User: What surface does this nanobody cover on its target, a Nif11 family protein from an unclassified Sphingomonas?

Target sequence: MTVQNALLFLATARRDAALRTELDAQRDDSGALCRLGRARGLEFDPGALQQAFRHEWALRALREGKGGG

Starting nanobody: QVQLVESGGGLVQAGGSLRLSCAVSGRDFSSYNMGWFRQAPGKEREFVAGIRSLGNTTYVADSAKGRFTISRDNAKNSVYLQMDSLKPEDTALYYCAATRSLLAGSGVLPSDYDYWGQGTQVTVSS

Here is the predicted structure of the unmutated complex.
Amino acid sequence: MTVQNALLFLATARRDAALRTELDAQRDDSGALCRLGRARGLEFDPGALQQAFRHEWALRALREGKGGG
Amino acid sequence: QVQLVESGGGLVQAGGSLRLSCAVSGRDFSSYNMGWFRQAPGKEREFVAGIRSLGNTTYVADSAKGRFTISRDNAKNSVYLQMDSLKPEDTALYYCAATRSLLAGSGVLPSDYDYWGQGTQVTVSS
Repeated sequence: MTVQNALLFLATARRDAALRTELDAQRDDSGALCRLGRARGLEFDPGALQQAFRHEWALRALREGKGGG
Repeated sequence: QVQLVESGGGLVQAGGSLRLSCAVSGRDFSSYNMGWFRQAPGKEREFVAGIRSLGNTTYVADSAKGRFTISRDNAKNSVYLQMDSLKPEDTALYYCAATRSLLAGSGVLPSDYDYWGQGTQVTVSS
């Protein structure tokens, strides 16, 4: 299972309001989130999803730090 | 609606430790992504640490990495910030924040979080 697939899944959800709604309905259920990813050809397990959230946190922190003066 | 109440702040010597608590009222605490922010006088509110509801994934800002630990206890509807090796530059008003949004819950901006406590003061003397 790849963290890259989980990252792409999260990025897709940021652009797709219907998918965002499904994610938030399943926010407590790692299995359901993984199944949503698989339905879109993006296979990942719960561990990969956790790593993707942490990686996204680091990327967002870096992006905001570069916005500083 | 959810209400957040921080506690555990105070005056501590440099090198010391404090443990902040955030009590969360209301239902569905286990579905909230939680963060700690701090604001020193004359500065913008900055992200310190966060913990997700799903899988308890955590992230700590570089300024606090290795010194601060965030944790949660869903049975007590509480989030904790253990602060070790405190420095005078850690002096600030510390805020607890929450969001149920899955995507916003890995955020480092105040705008990523929907609910806020009133803050607890931490003062680190040299």

Reply: It covers a mostly helical face, mainly using CDR2 and CDR3. There the target offers aromatic F53 and W57, aliphatic L23 and L33, and charged residues including R27, R60 and E64. Numbering is sequential along each chain, with no antibody scheme. All structures and outcomes here are model predictions, untested by experiment.

Each trial mutates the parent sequence, the best binder so far.

User: In CDR3, S106 rests on target W57 and makes backbone hydrogen bonds to W57 and R60. Does S106T improve affinity?

Reply: No, predicted affinity is about steady, so the parent sequence stays. Threonine keeps the W57 contacts and reaches target F53 but loses the R60 bond, perhaps an even trade.

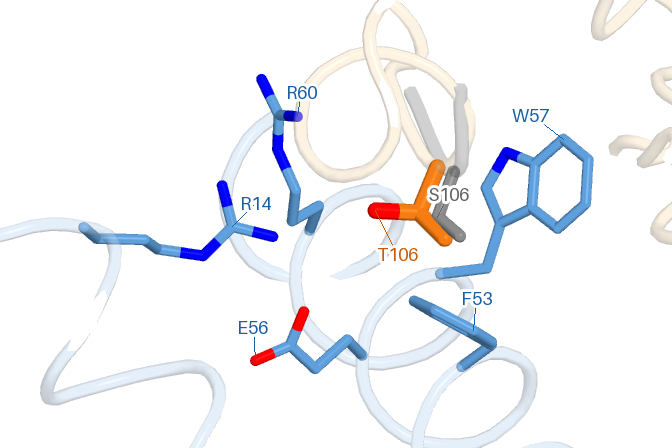
S106T near target F53, W57 and R60, with the old side chain gray, the new one orange and target residues blue. Here and below, any dashes link polar atoms that lie close in one sampled model; only those that persist from model to model count as bonds in the text.

User: CDR3's R100 lies against target R27, bonding through the backbone despite their like charges, while D112 forms a salt bridge with target R60. Would R100T with D112A hurt the binder's grip?

Reply: Yes, modelled binding weakens, and no reliable pose emerges. Losing the salt bridge may outweigh any relief from repulsion, though neither mutation is isolated.

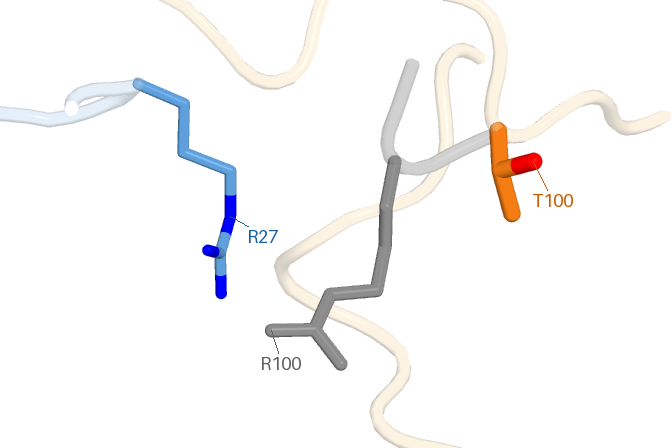
R100T beside target R27.

User: What happens to affinity with S106A and D112N, at the serine on target W57 and the aspartate paired with target R60?

Reply: Predicted affinity falls, and the binder's placement is uncertain. Both variants lacking D112's charge do worse, which suggests it matters, but each carries another mutation.

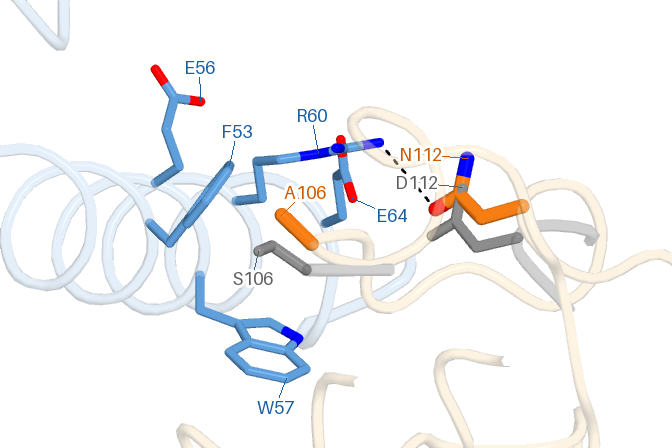
S106A and D112N near target F53, W57, R60 and E64.

User: CDR2's Y59 covers target W57, A58 and A61, and CDR3's V108 touches A61 and E64. Is Y59I with V108D worse than the parent sequence?

Reply: Yes, it is predicted to be far worse, with no dependable pose. Aspartate may repel E64, and isoleucine may cover less of the helix than tyrosine.

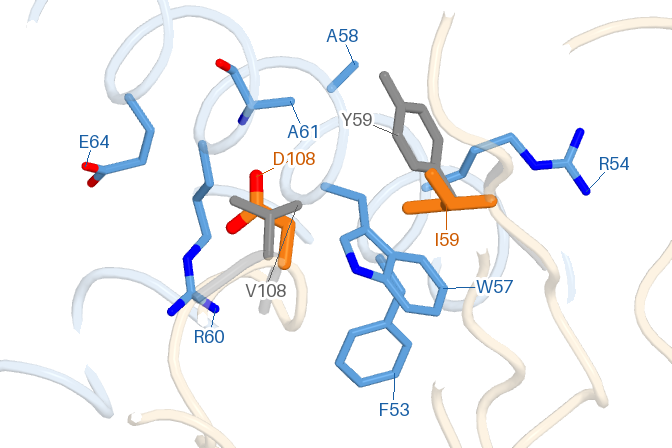
Y59I and V108D laid onto the parent sequence's pose, near target W57, A58, A61 and E64.

User: CDR2's I51 only grazes target W57, which S106 sits against. Does I51G with S106D improve affinity?

Reply: No, computed affinity drops sharply, and the new contacts cannot be trusted. Glycine could loosen the base of CDR2, or aspartate could be costly to bury beside an aromatic ring.

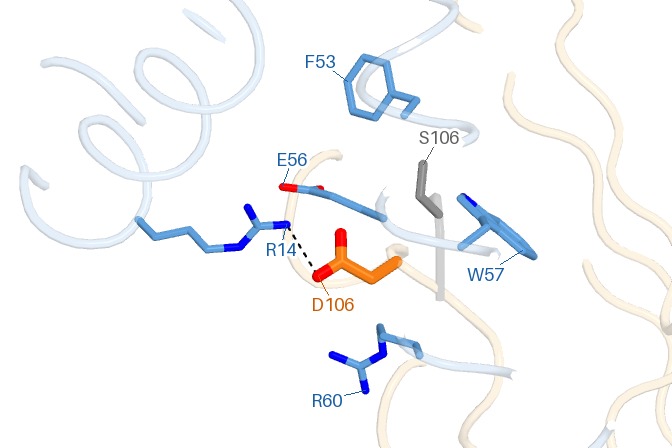
S106D near target F53, E56, W57 and R60.

User: In CDR3, L102 nestles among target L23, R27, L33 and F53, with a backbone bond to D24, while Y113 brushes W57. Would L102Y with Y113E hurt the grip?

Reply: Yes, binding is expected to weaken. No clear pose is found, but tyrosine may be too large for the leucine's niche, and the added charge may also contribute.

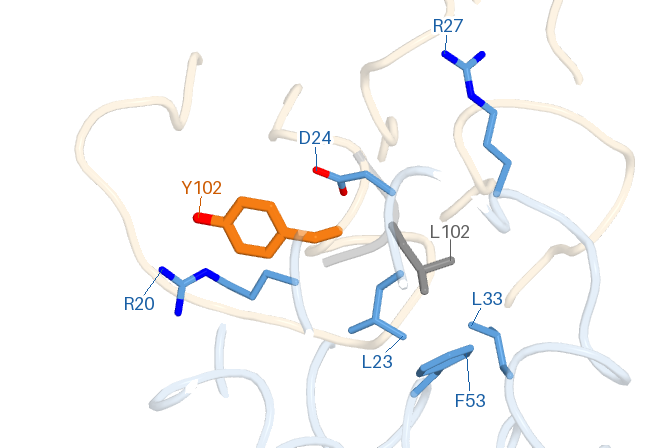
L102Y among target L23, D24, R27, L33 and F53.

User: CDR2's G55 hardly meets target Q50, and CDR3's L109 leans on target E64. What happens with G55R and L109R?

Reply: Predicted affinity holds roughly steady, so the starting design remains the parent sequence. R55 touches target P46 and hydrogen-bonds to Q50, R109 forms a salt bridge with E64, and binder T57 reaches Q50. Such polar contacts may barely repay the cost of displacing water.

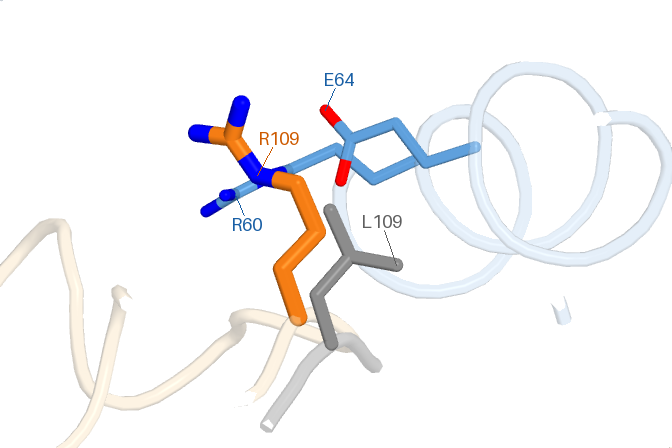
L109R near target R60 and E64.

User: CDR3's G107 makes a backbone hydrogen bond to target W57. Is G107Y worse than the parent sequence?

Reply: Yes, it is far worse in the predictions, which settle on no reliable pose. As the only mutation, it suggests the loop needs glycine's small size or backbone freedom here.

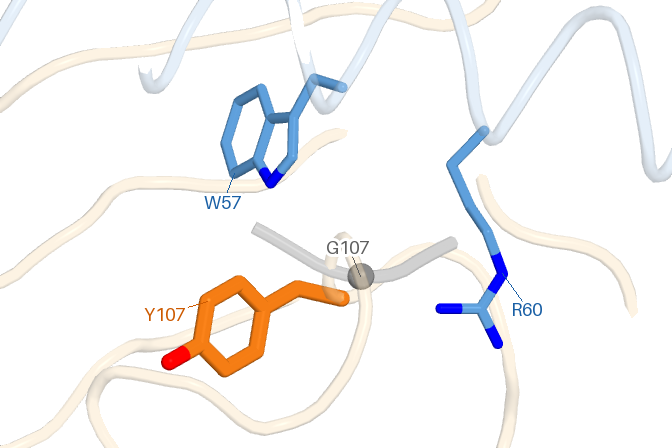
G107Y beside target W57 and R60.

User: In CDR2, G55 skims target Q50 and T57 rests on target R54. Does G55F with T57I improve affinity?

Reply: Yes, predicted affinity improves, and this becomes the parent sequence. F55 spreads across target S30, P46, L49, Q50 and F53, while I57 meets Q50, R54 and W57. Burying more nonpolar surface probably outweighs the loss of G107's backbone bond, though the two mutations share the credit.

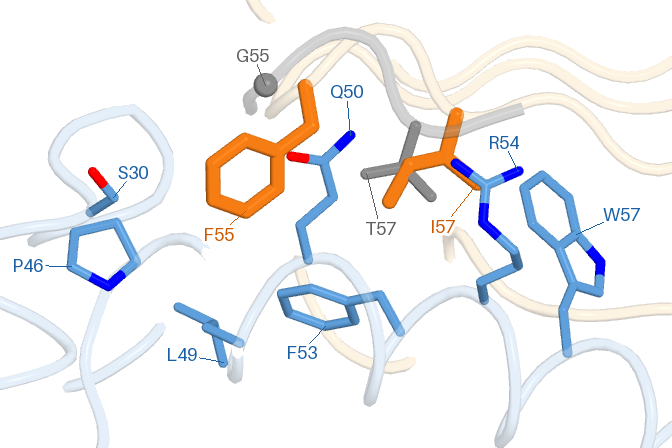
T57I and G55F against target S30, P46, L49, Q50, F53, R54 and W57.

User: Also in CDR2, R52 lies on target F53 and W57, while N56 has no lasting target contact. Would R52Q with N56G hurt the grip?

Reply: No, it should strengthen modelled binding, and both are carried forward. Q52 touches only F53, and G56 still makes no steady contact. Binder G107 regains its bond to W57, while L102 leaves target L33. The contacts don't readily explain the gain; less buried charge or an easier turn might.

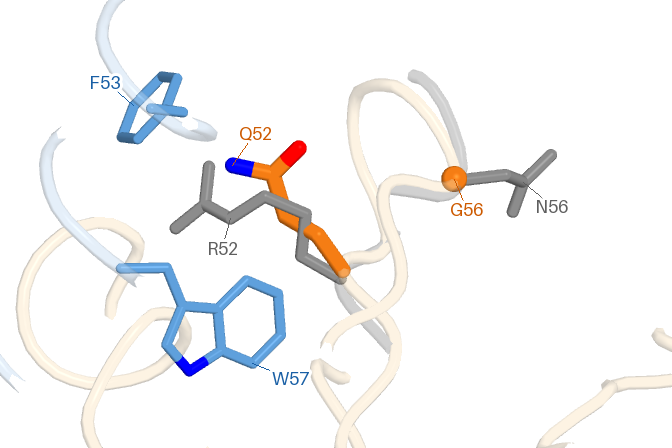
R52Q and N56G near target F53 and W57.

User: S106 now rests on target W57 and bonds to it through the backbone. What happens with S106T in this parent sequence?

Reply: Predicted affinity rises, and the mutation is kept. T106 contacts both F53 and W57, although its backbone bond disappears, as does binder L103's to target R14. The extra methyl group may fit better alongside the altered CDR2, since the same mutation made little difference earlier.

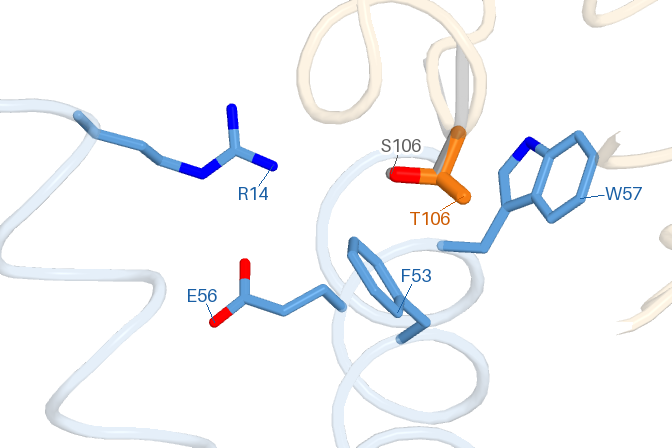
S106T near target R14, F53, E56 and W57.

User: F55 covers the target patch around P46, L49 and F53, and L102 touches target L23, D24, R27 and F53. Is F55R with L102I worse than the parent sequence?

Reply: Yes, computed binding is far worse. I102 keeps the leucine's contacts, but R55 merely grazes S30, P46 and Q50, and binder I57 leaves target R54. Despite new bonds to target R14, losing the ring is the likely cost. Arginine passed earlier, but then it replaced only a glycine.

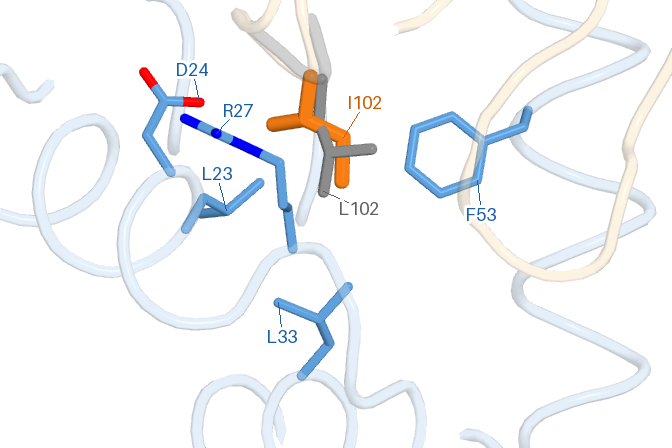
L102I among target L23, D24, R27, L33 and F53.

User: Y59 still lies across target W57, A58 and A61. Does Y59R improve affinity?

Reply: No, expected affinity is about the same, and the parent sequence keeps tyrosine. Arginine touches the same residues, so its long chain and flat tip can probably stand in for the ring.

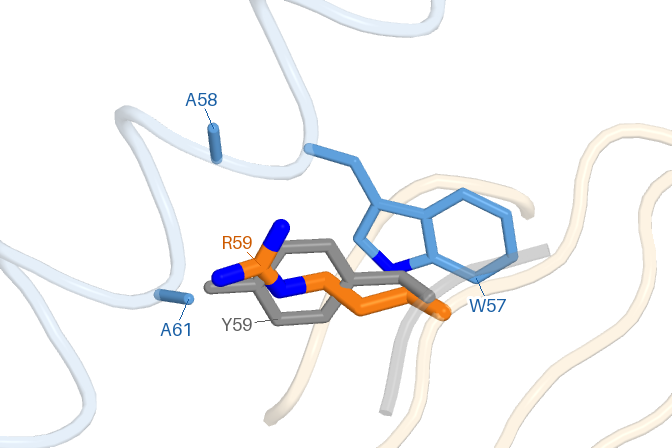
Y59R over target W57, A58 and A61.

User: The binder's own D28, in CDR1, has no steady target contact, and G107 bonds to target W57. Would D28S with G107L hurt the grip?

Reply: Yes, it would greatly weaken predicted binding. S28 stays clear of the target, L107 loses the bond and scarcely reaches W57, and binder F55 slips off target P46. Given the G107Y result, bulk at 107 is the likelier cause.

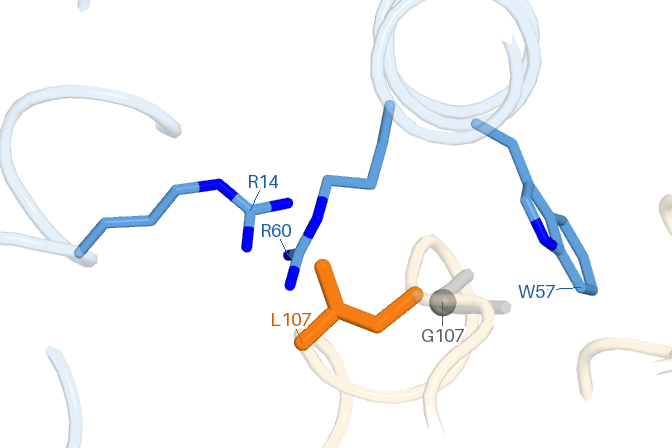
G107L near target R14, W57 and R60.

User: What happens with F55R and T106M, replacing the ring on the target's P46 and L49 patch and the threonine against F53 and W57?

Reply: Modelled affinity falls steeply. M106 reaches target L10, F53, E56 and W57 and bonds to W57 through the backbone, but R55 makes only a hydrogen bond to Q50. The lost ring is again the suspect, although methionine's own effect is unresolved.

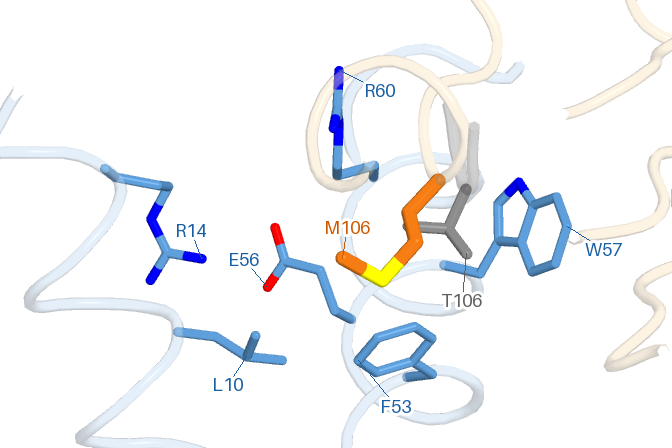
T106M among target L10, R14, F53, E56, W57 and R60.

User: CDR3's L103 now sits among target L10, A13, R14, R20 and L23, with a backbone bond to R60, and Y113 brushes W57. Is L103F with Y113T worse than the parent sequence?

Reply: Yes, it is predicted to be much worse. F103 loses R14 and R60, and T113 makes no steady contact. Binder F47, F55 and Y59 also lose target W57, P46 and A58, respectively. The larger ring may shift the whole binder, or Y113 may have supported the loop.

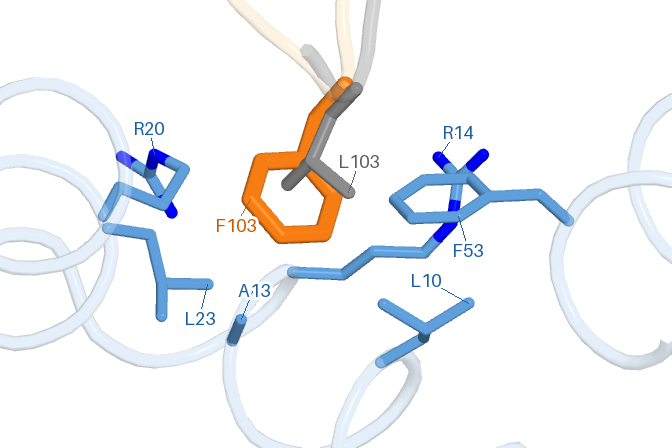
L103F among target L10, A13, R14, R20 and L23.

User: Which design is best overall?

Reply: The one carrying R52Q, G55F, N56G, T57I and S106T. It is predicted to bind far better than the start, with a confidently modelled interface.

Final sequence: QVQLVESGGGLVQAGGSLRLSCAVSGRDFSSYNMGWFRQAPGKEREFVAGIQSLFGITYVADSAKGRFTISRDNAKNSVYLQMDSLKPEDTALYYCAATRSLLAGTGVLPSDYDYWGQGTQVTVSS

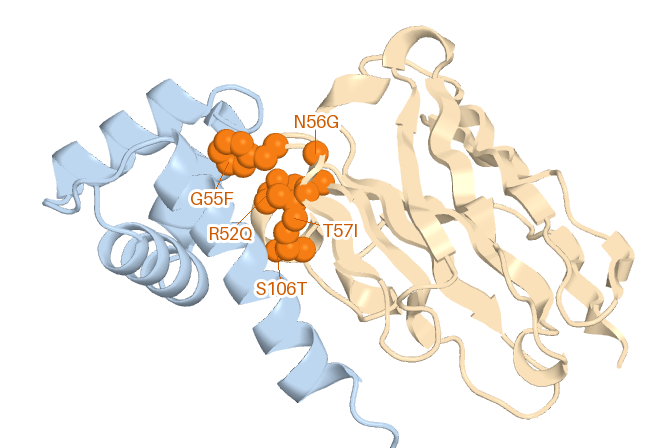
The whole final complex, with the target pale blue, the binder pale orange and side chains that differ from the start as orange spheres.

User: What does this target want from a binder?

Reply: The predictions favor nonpolar cover on and around target F53 and W57. In the binder, that means an aromatic F55 on the P46 and L49 patch, a branched I57, and a compact T106 once CDR2 has changed. Q52 and G56 are favored as a pair. Position 59 accepts tyrosine or arginine, and framework F47 also rests on W57.

In CDR3, they favor glycine at 107, leucines at 102 and 103 near target L23, and an acidic D112 facing target R60. They argue most directly against bulk at 107. With less certainty, because these mutations came in pairs, they disfavor trading F55 for arginine, rings at 102 or 103, aspartate at 106 or 108, and neutralizing D112.